Nanobody substitutions at a helical surface of an anti-sigma factor antagonist

The nanobody covered a patch formed by two helices and the loops that follow them on the target, an anti-sigma factor antagonist from an Opitutaceae bacterium. The helices offered a mixture of nonpolar and polar side chains, and their ends exposed backbone groups available for hydrogen bonding. All structures and binding changes described here were predicted by a computational model, not observed in an experiment.

Target sequence: MILALATSSPTPTAHVVHMDGVLTAVTYPALEKELQRLIGEGAKLIVLDVKGLTFLASTGIRVLLQTLKAMRAHGGELRLMQVPAQIQDVLDLVQLFPADTNFANAADLERFVKAGRG

Starting nanobody: QVQLVESGGGLVQAGGSLRLSCAASGFTFSTYSNGWYRQAPGKEREFVAAISSAGGITYYADSVKGRFTISRDNAKNTVYLQMNSLKPEDTAVYYCAVGRGIYYILSGGNEYWGQGTQVTVSS

Here is the predicted structure of the unmutated complex.
């Protein structure tokens, strides 16, 4: 079981974390470390691109909740992008990241960032 | 023995200023991130401001941006909150907090808390 991460930064405070693999008790520390780094550097917007995410365990949900609380504390945002249907089903069960709050694709995100909302 | 001791609270009229201090002892202050939280009567404790261990990164709650400034002096083991343009809604007990990274300050996973200092802003 692996999780591969790659971060791109459209602006100095807006970041996209591309995720490929599974988010589980074994792999969540890698994501948590990257999120801590981005927040420690002044992140105002973090977008998790989950197109390649095939499984989301309760430990991954806990990391998402903790990070959402951290971003909301200062009026920043944590958003998802390209959410697979099976992942959205899990998120809906725990009432996180309603589908209408997600970016559909990179072009959708690019329009949001250009509007100065990041 | 870890201690965080807040001071500088008091009564001030709306539009006024106060400077809070938090003196730390019993741990290596320079390796911790610091924050300020506040709790108004009948409300949950809420985030106010955070500063990284080196002082280079700060975060503020939207309700205080542009009015409050967090700073730290690692030589004095002290963190400060300069509060300008105070409003009655800023009335609360203000708590100093520390954690092992700004992520923990923002998420409420702080390791140590102070006893609090009362700030009262009259209209």
């Amino acid at each position: 079981m692996i999780l591969a991460l790659a971060t791109s930064s459209p602006t100095p405070t807006a970041h996209v974390v591309h995720m490929d693999g599974v988010l589980t008790a074994v792999t969540y520390p890698a994501l948590e470390k990257e999120l801590q780094r981005l927040i420690g550097e002044g992140a105002k917007l973090i977008v998790l691109d989950v197109k390649g995410l095939t499984f989301l365990a309760s430990t991954g949900i806990r990391v998402l909740l903790q990070t959402l609380k951290a971003m909301r504390a200062h009026g920043g945002e944590l958003r998802l992008m390209q959410v697979p249907a099976q992942i959205q089903d899990v998120l809906d069960l725990v009432q996180l990241f309603p589908a209408d709050t997600n970016f559909a694709n990179a072009a959708d995100l690019e329009r949001f960032v250009k509007a100065g909302r990041g | 023995q870890v201690q965080l001791v807040e001071s500088g609270g008091g009564l001030v009229q709306a539009g006024g200023s106060l400077r809070l201090s938090c003196a730390a002892s019993g741990f290596t202050f320079s390796t911790y991130s610091n924050g300020w939280y506040r709790q108004a009567p009948g409300k949950e404790r809420e985030f106010v401001a955070a500063i990284s261990s080196a002082g280079g990164i700060t975060y503020y709650a939207d309700s205080v941006k542009g009015r409050f400034t967090i700073s730290r002096d690692n030589a004095k083991n002290t963190v400060y909150l300069q509060m300008n343009s105070l409003k009655p809604e800023d009335t609360a007990v203000y708590y100093c907090a520390v954690g092992r990274g700004i992520y923990y300050i923002l998420s409420g996973g702080n390791e140590y808390w102070g006893q609090g200092t009362q700030v009262t802003v009259s209209s």

Residues are numbered sequentially along each chain, without an antibody numbering scheme. In the starting model, the nanobody's CDR2 loop placed I57 and Y59 over the helix end and turn spanning target I39 to A43. In its CDR3 loop, I102, Y103, Y104, L106 and S107 lay across both helices, while its framework residues F47 and K65 reached target A73 and H74, respectively. Each mutant was made from the working design, meaning the best design up to that point, and compared with it. All substitutions were in the nanobody.

Mutant 1. L106Y/E111V was predicted to bind far worse and was not kept. In CDR3, L106 had rested against target A70 and H74, whereas E111 had no consistent contact. The mutant could not be placed reliably on the target. A tyrosine ring may have been too bulky for the leucine's site, although the effects of the two substitutions could not be separated.

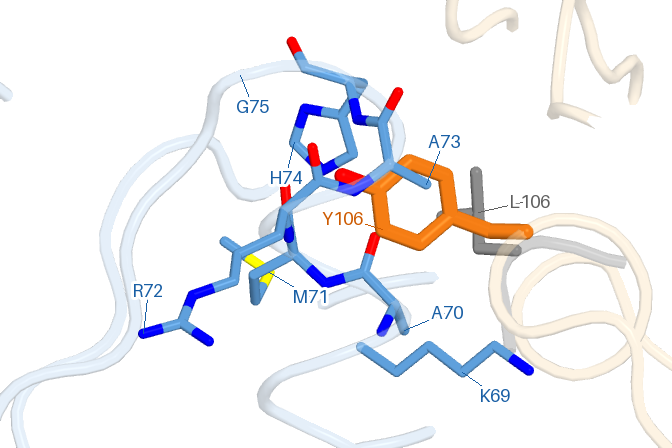
L106Y is overlaid on the earlier design's pose near target K69, A70, A73 and H74, with the old side chain gray, the new one orange and target residues blue. Each close-up shows one of several predicted models, with close polar atoms joined by dashes; the discussion ignores those that don't recur across predictions.

Mutant 2. N34A left the modelled interface essentially unchanged, and the working design retained asparagine. Neither side chain at this CDR1 position made a lasting contact with the target, which probably explains why removing the amide mattered so little.

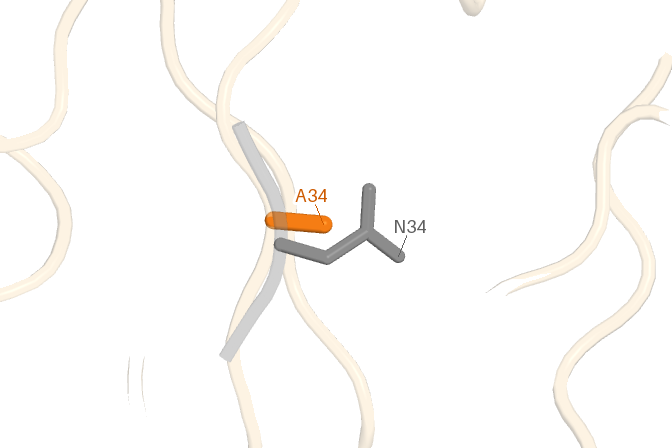
N34A is shown with no target residue near enough to be drawn.

Mutant 3. With Y59W, the modelled interface deteriorated sharply. Nanobody Y59 had hydrogen-bonded to the backbone of target I39, G42 and A43 while lying against I39, G42 and H74. Tryptophan gave no dependable binding arrangement and was discarded. It is larger than tyrosine and lacks the hydroxyl, so an aromatic ring alone was apparently not enough to fit this turn.

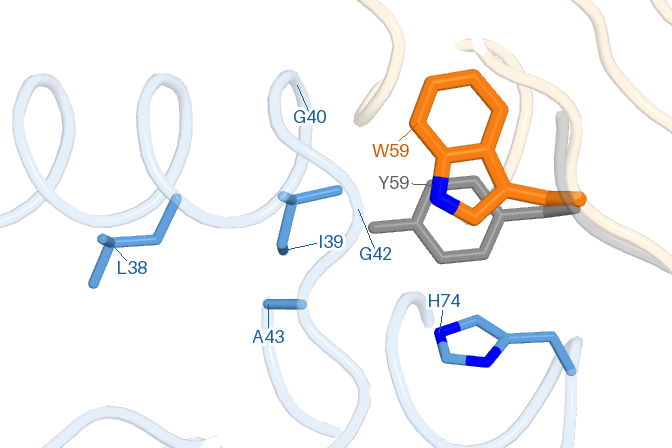
Y59W is overlaid on the earlier pose beside target I39, G42, A43 and H74.

Mutant 4. Y104P/L106K was predicted to bind much worse and was dropped. In CDR3, Y104 had touched and hydrogen-bonded to target Q36, and L106 had covered target A70 and H74. The new contacts were uncertain. Proline cannot supply a side-chain hydrogen bond and restricts the backbone, while lysine brings charge to a largely nonpolar contact, so either could have been responsible.

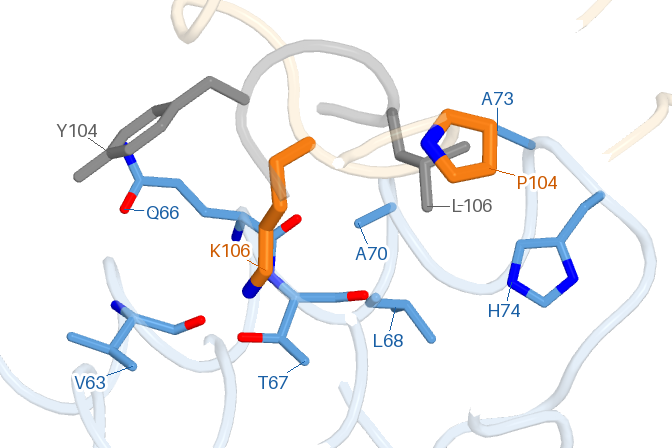
Y104P/L106K is overlaid on the earlier pose near target Q66, T67, A70 and H74.

Mutant 5. S33A/G99S was predicted to bind better and became the working design. Neither position 33 in CDR1 nor position 99 in CDR3 engaged the target consistently, before or after, so direct contacts did not explain the gain. An effect on loop shape was possible, but neither substitution could be credited alone.

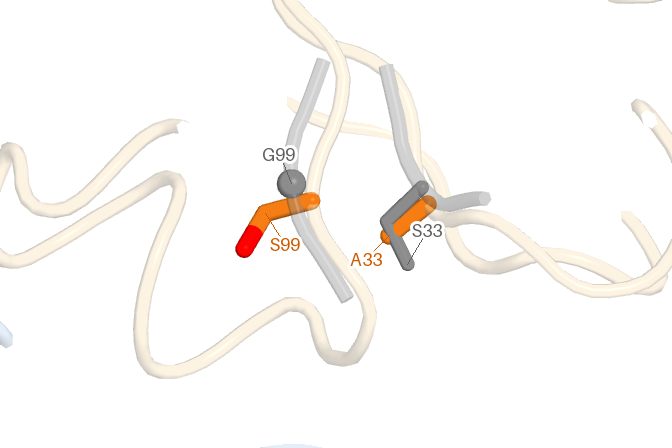
S33A/G99S is shown with no target residue within drawing distance.

Mutant 6. L106Y/G109T made the modelled interface much worse and was not carried forward. Nanobody G109, in CDR3, had no regular partner, while L106 still lay on target A70 and H74. No trustworthy complex emerged. This repeat of mutant 1's result with a different companion strengthened the suspicion that tyrosine fitted poorly at 106, though losing a flexible glycine may also have hurt.

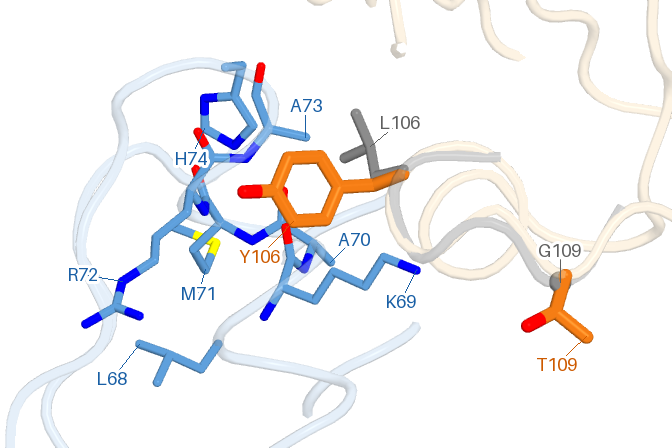
L106Y/G109T is overlaid on the earlier pose beside target K69, A70, A73 and H74.

Mutant 7. For Y103S/L106W, predicted binding was far worse, and the working design stayed as it was. Nanobody Y103 had bridged the helices, touching target L35, Q36, I39, Q66 and T67 and hydrogen-bonding to T67. The mutant's position was unresolved. Serine would remove most of that bridging surface, and tryptophan might crowd target A70 and H74, giving two plausible causes.

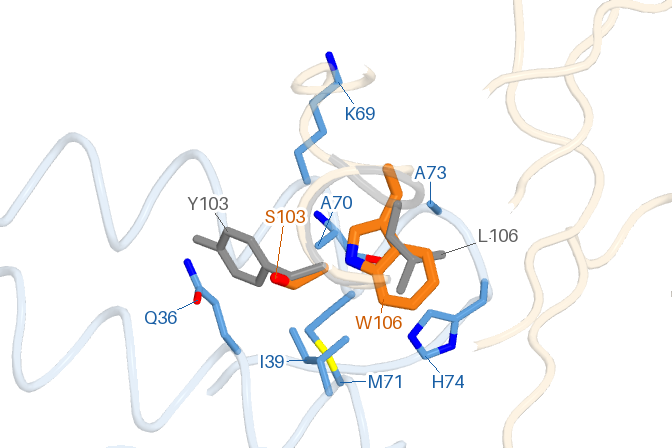
Y103S/L106W is overlaid on the earlier pose near target Q36, I39, A70 and H74.

Mutant 8. Y59S/Y103F caused a large deterioration in the modelled interface and was rejected. Both tyrosines had combined packing with hydrogen bonding, Y59 at the target's turn and Y103 between its helices. With no reliable complex to inspect, the explanation rested on chemistry: serine was probably too short to reach the turn's backbone, and phenylalanine had no hydroxyl to offer target T67. Their separate costs remained unknown.

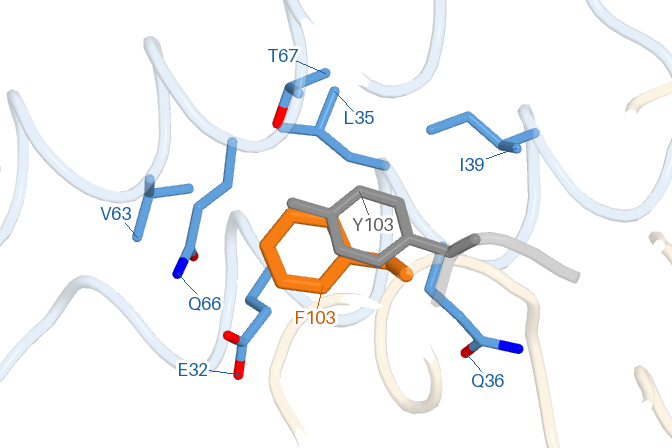
Y103F is shown among target L35, Q36, I39, Q66 and T67.

Mutant 9. Y103H was predicted to bind far worse, so tyrosine stayed. This single substitution was enough to leave the nanobody without a well-defined placement. Histidine is aromatic and can form hydrogen bonds, but its smaller, more polar ring probably could not both cover target L35 and I39 and reach target T67.

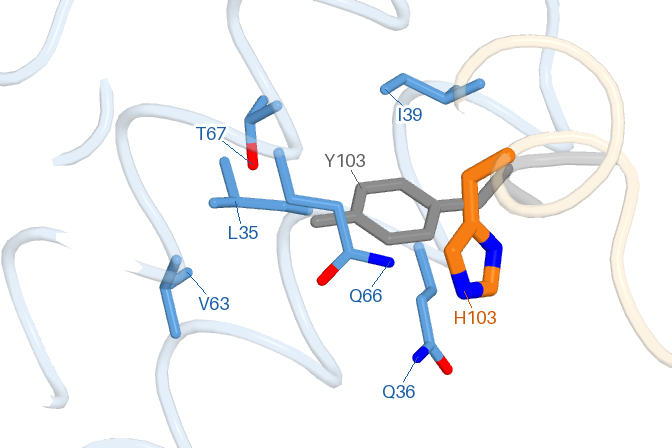
Y103H is overlaid on the earlier pose among target L35, Q36, I39 and T67.

Mutant 10. With A54G/Y104G, the modelled interface deteriorated severely, and neither substitution was kept. A54 in CDR2 had made no persistent contact, whereas Y104 had engaged target Q36. The model did not settle on a complex. As in mutant 4, losing Y104 was a reasonable suspect, but the added glycines could also have loosened both loops.

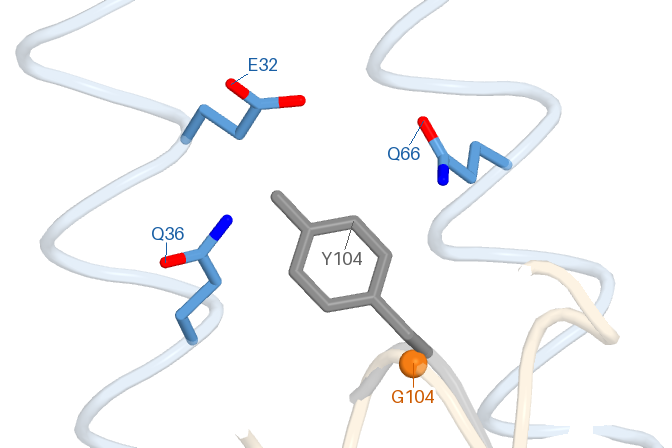
Y104G is overlaid on the earlier pose near target E32, Q36 and Q66.

Mutant 11. I57Q/S107H was predicted to bind much worse and was set aside. Nanobody I57 had lain across target G40, E41 and G42, and S107 had touched target A70 and made a backbone hydrogen bond with target K69. The mutant's contacts could not be assigned with confidence. Polar glutamine may have covered the turn less well, or histidine may have crowded the neighboring helix.

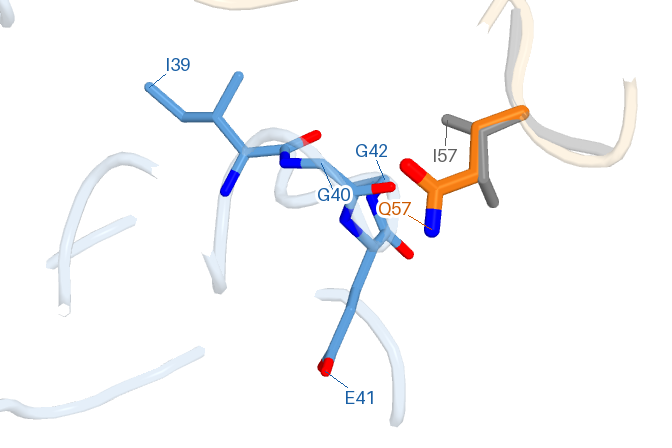
I57Q is overlaid on the earlier pose beside target I39, G40, E41 and G42.

Mutant 12. I57K/L106M greatly worsened the modelled interface and was not adopted. Nanobody M106 kept the contacts with target A70 and H74 and added A73, but K57 only grazed target G40, despite the opposite charge on nearby E41. Nanobody Y59 gained packing and a hydrogen bond at target G40 while losing its packing on I39 and its bond to the A43 backbone. Framework K65 lost its bond to the backbone of target H74 and lay near target K44, another positive residue. These changes suggested a shift in how the nanobody sat, which either substitution might have caused.

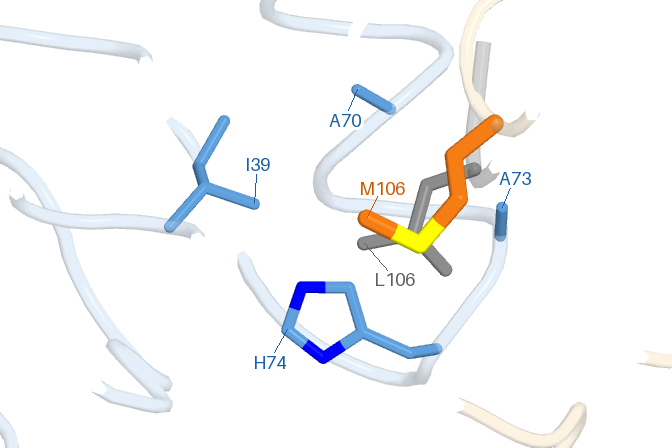
L106M is shown with target I39, A70, A73 and H74.

Mutant 13. I57F was predicted to bind far worse, and isoleucine was retained. Where I57 had covered target G40 to G42, phenylalanine yielded no credible docking. Both side chains are hydrophobic, so the likely difference was shape, with a compact, branched group suiting the turn better than a broad ring.

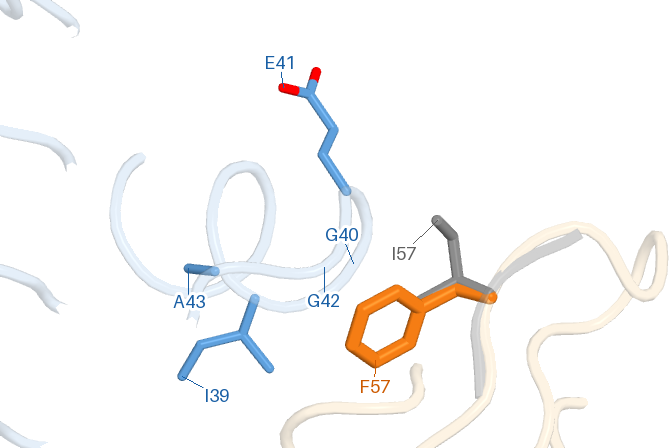
I57F is overlaid on the earlier pose along target I39 to A43.

Mutant 14. With G101N, the modelled interface improved, and the substitution joined the working design. The CDR3 glycine had lacked a stable contact, whereas asparagine lay against target Q36. Nanobody Y104 stopped packing on Q36 but kept its hydrogen bond, and S107 lost its backbone bond with target K69. The new contact, perhaps helped by a less flexible loop, apparently outweighed those losses.

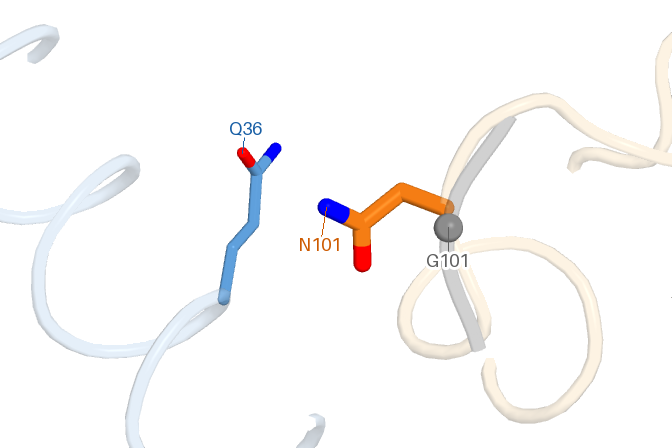
G101N is shown beside target Q36.

Mutant 15. R100K/E111I was predicted to bind better, and both substitutions were carried forward. Neither CDR3 position held a consistent target contact in either form. Elsewhere, nanobody S107 regained its backbone bond with target K69 but lost contact with A70, and nanobody Y103 no longer touched target Q66. A small adjustment of the loop was plausible, though these mixed changes did not clearly account for the gain.

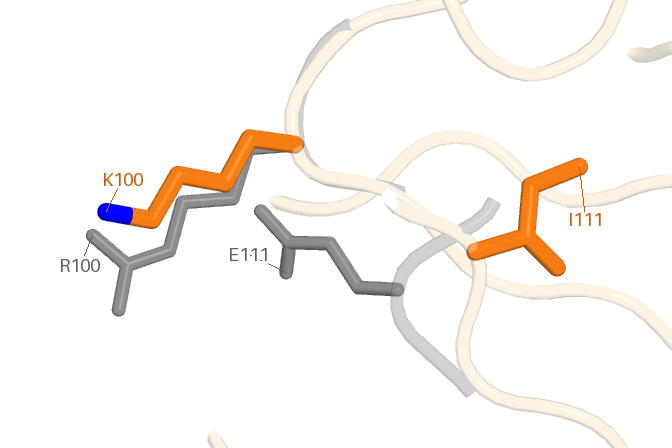
R100K/E111I is shown with no target residue close enough to appear.

Mutant 16. I57H/Y59I made the modelled interface deteriorate steeply, leaving the working design unchanged. Nanobody I57 had been resting on target E41 and G42, next to Y59 and its hydrogen bonds to the turn. No convincing complex was obtained. Isoleucine at 59 could not reproduce the hydroxyl's bonds, and histidine put a polar ring at 57, so both may have contributed.

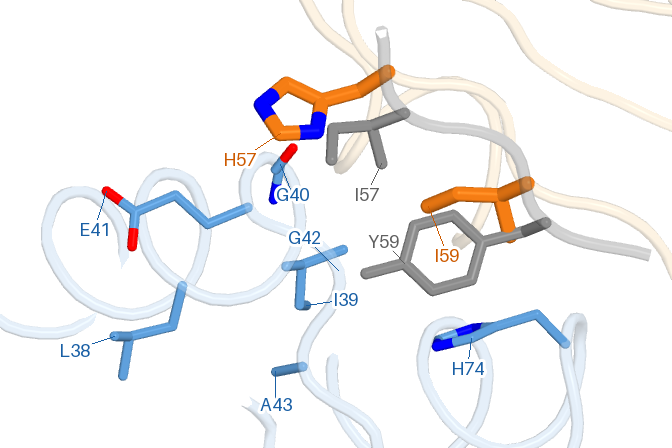
I57H/Y59I is shown with target L38 to A43 and H74.

The best design overall was mutant 15, which carried S33A/G99S/R100K/G101N/E111I. It was predicted to bind far better than the starting nanobody, and its interface was modelled with confidence.

Final nanobody: QVQLVESGGGLVQAGGSLRLSCAASGFTFSTYANGWYRQAPGKEREFVAAISSAGGITYYADSVKGRFTISRDNAKNTVYLQMNSLKPEDTAVYYCAVSKNIYYILSGGNIYWGQGTQVTVSS

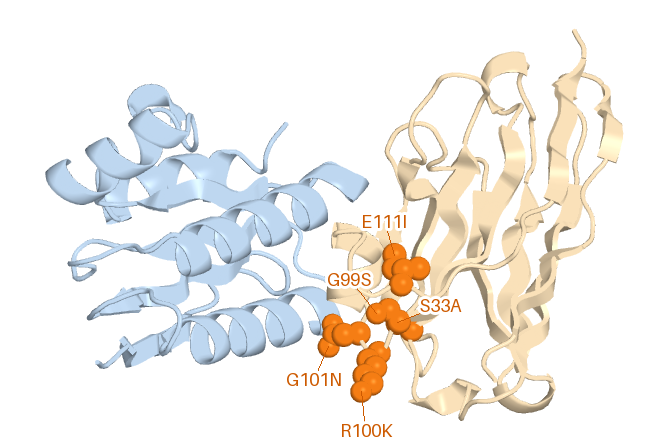
The whole final complex is shown with the target pale blue, the nanobody pale orange and the side chains that differ from the start as orange spheres.

For this target, the predictions favored a binder with tyrosines that both packed and hydrogen-bonded: Y59 against the backbone of target I39, G42 and A43, and Y103 between the helices, reaching target T67. They also favored compact aliphatic side chains, with I57 over the turn and L106 against target A70 and H74. Target Q36 was served by packing from nanobody N101 and a hydrogen bond from Y104. Nanobody F47, K65, I102 and S107 completed the interface, although none was tested alone.

The models disfavored a ring at binder position 57, a larger ring at 59 and a smaller, more polar ring at 103, each shown by a single substitution. Removing Y104 or putting an aromatic or positively charged residue at 106 also looked unfavorable, though that evidence came only from paired substitutions. Predicted gains came from leaving the main contact residues intact and varying loop positions, mostly in CDR3, that had not been engaging the target.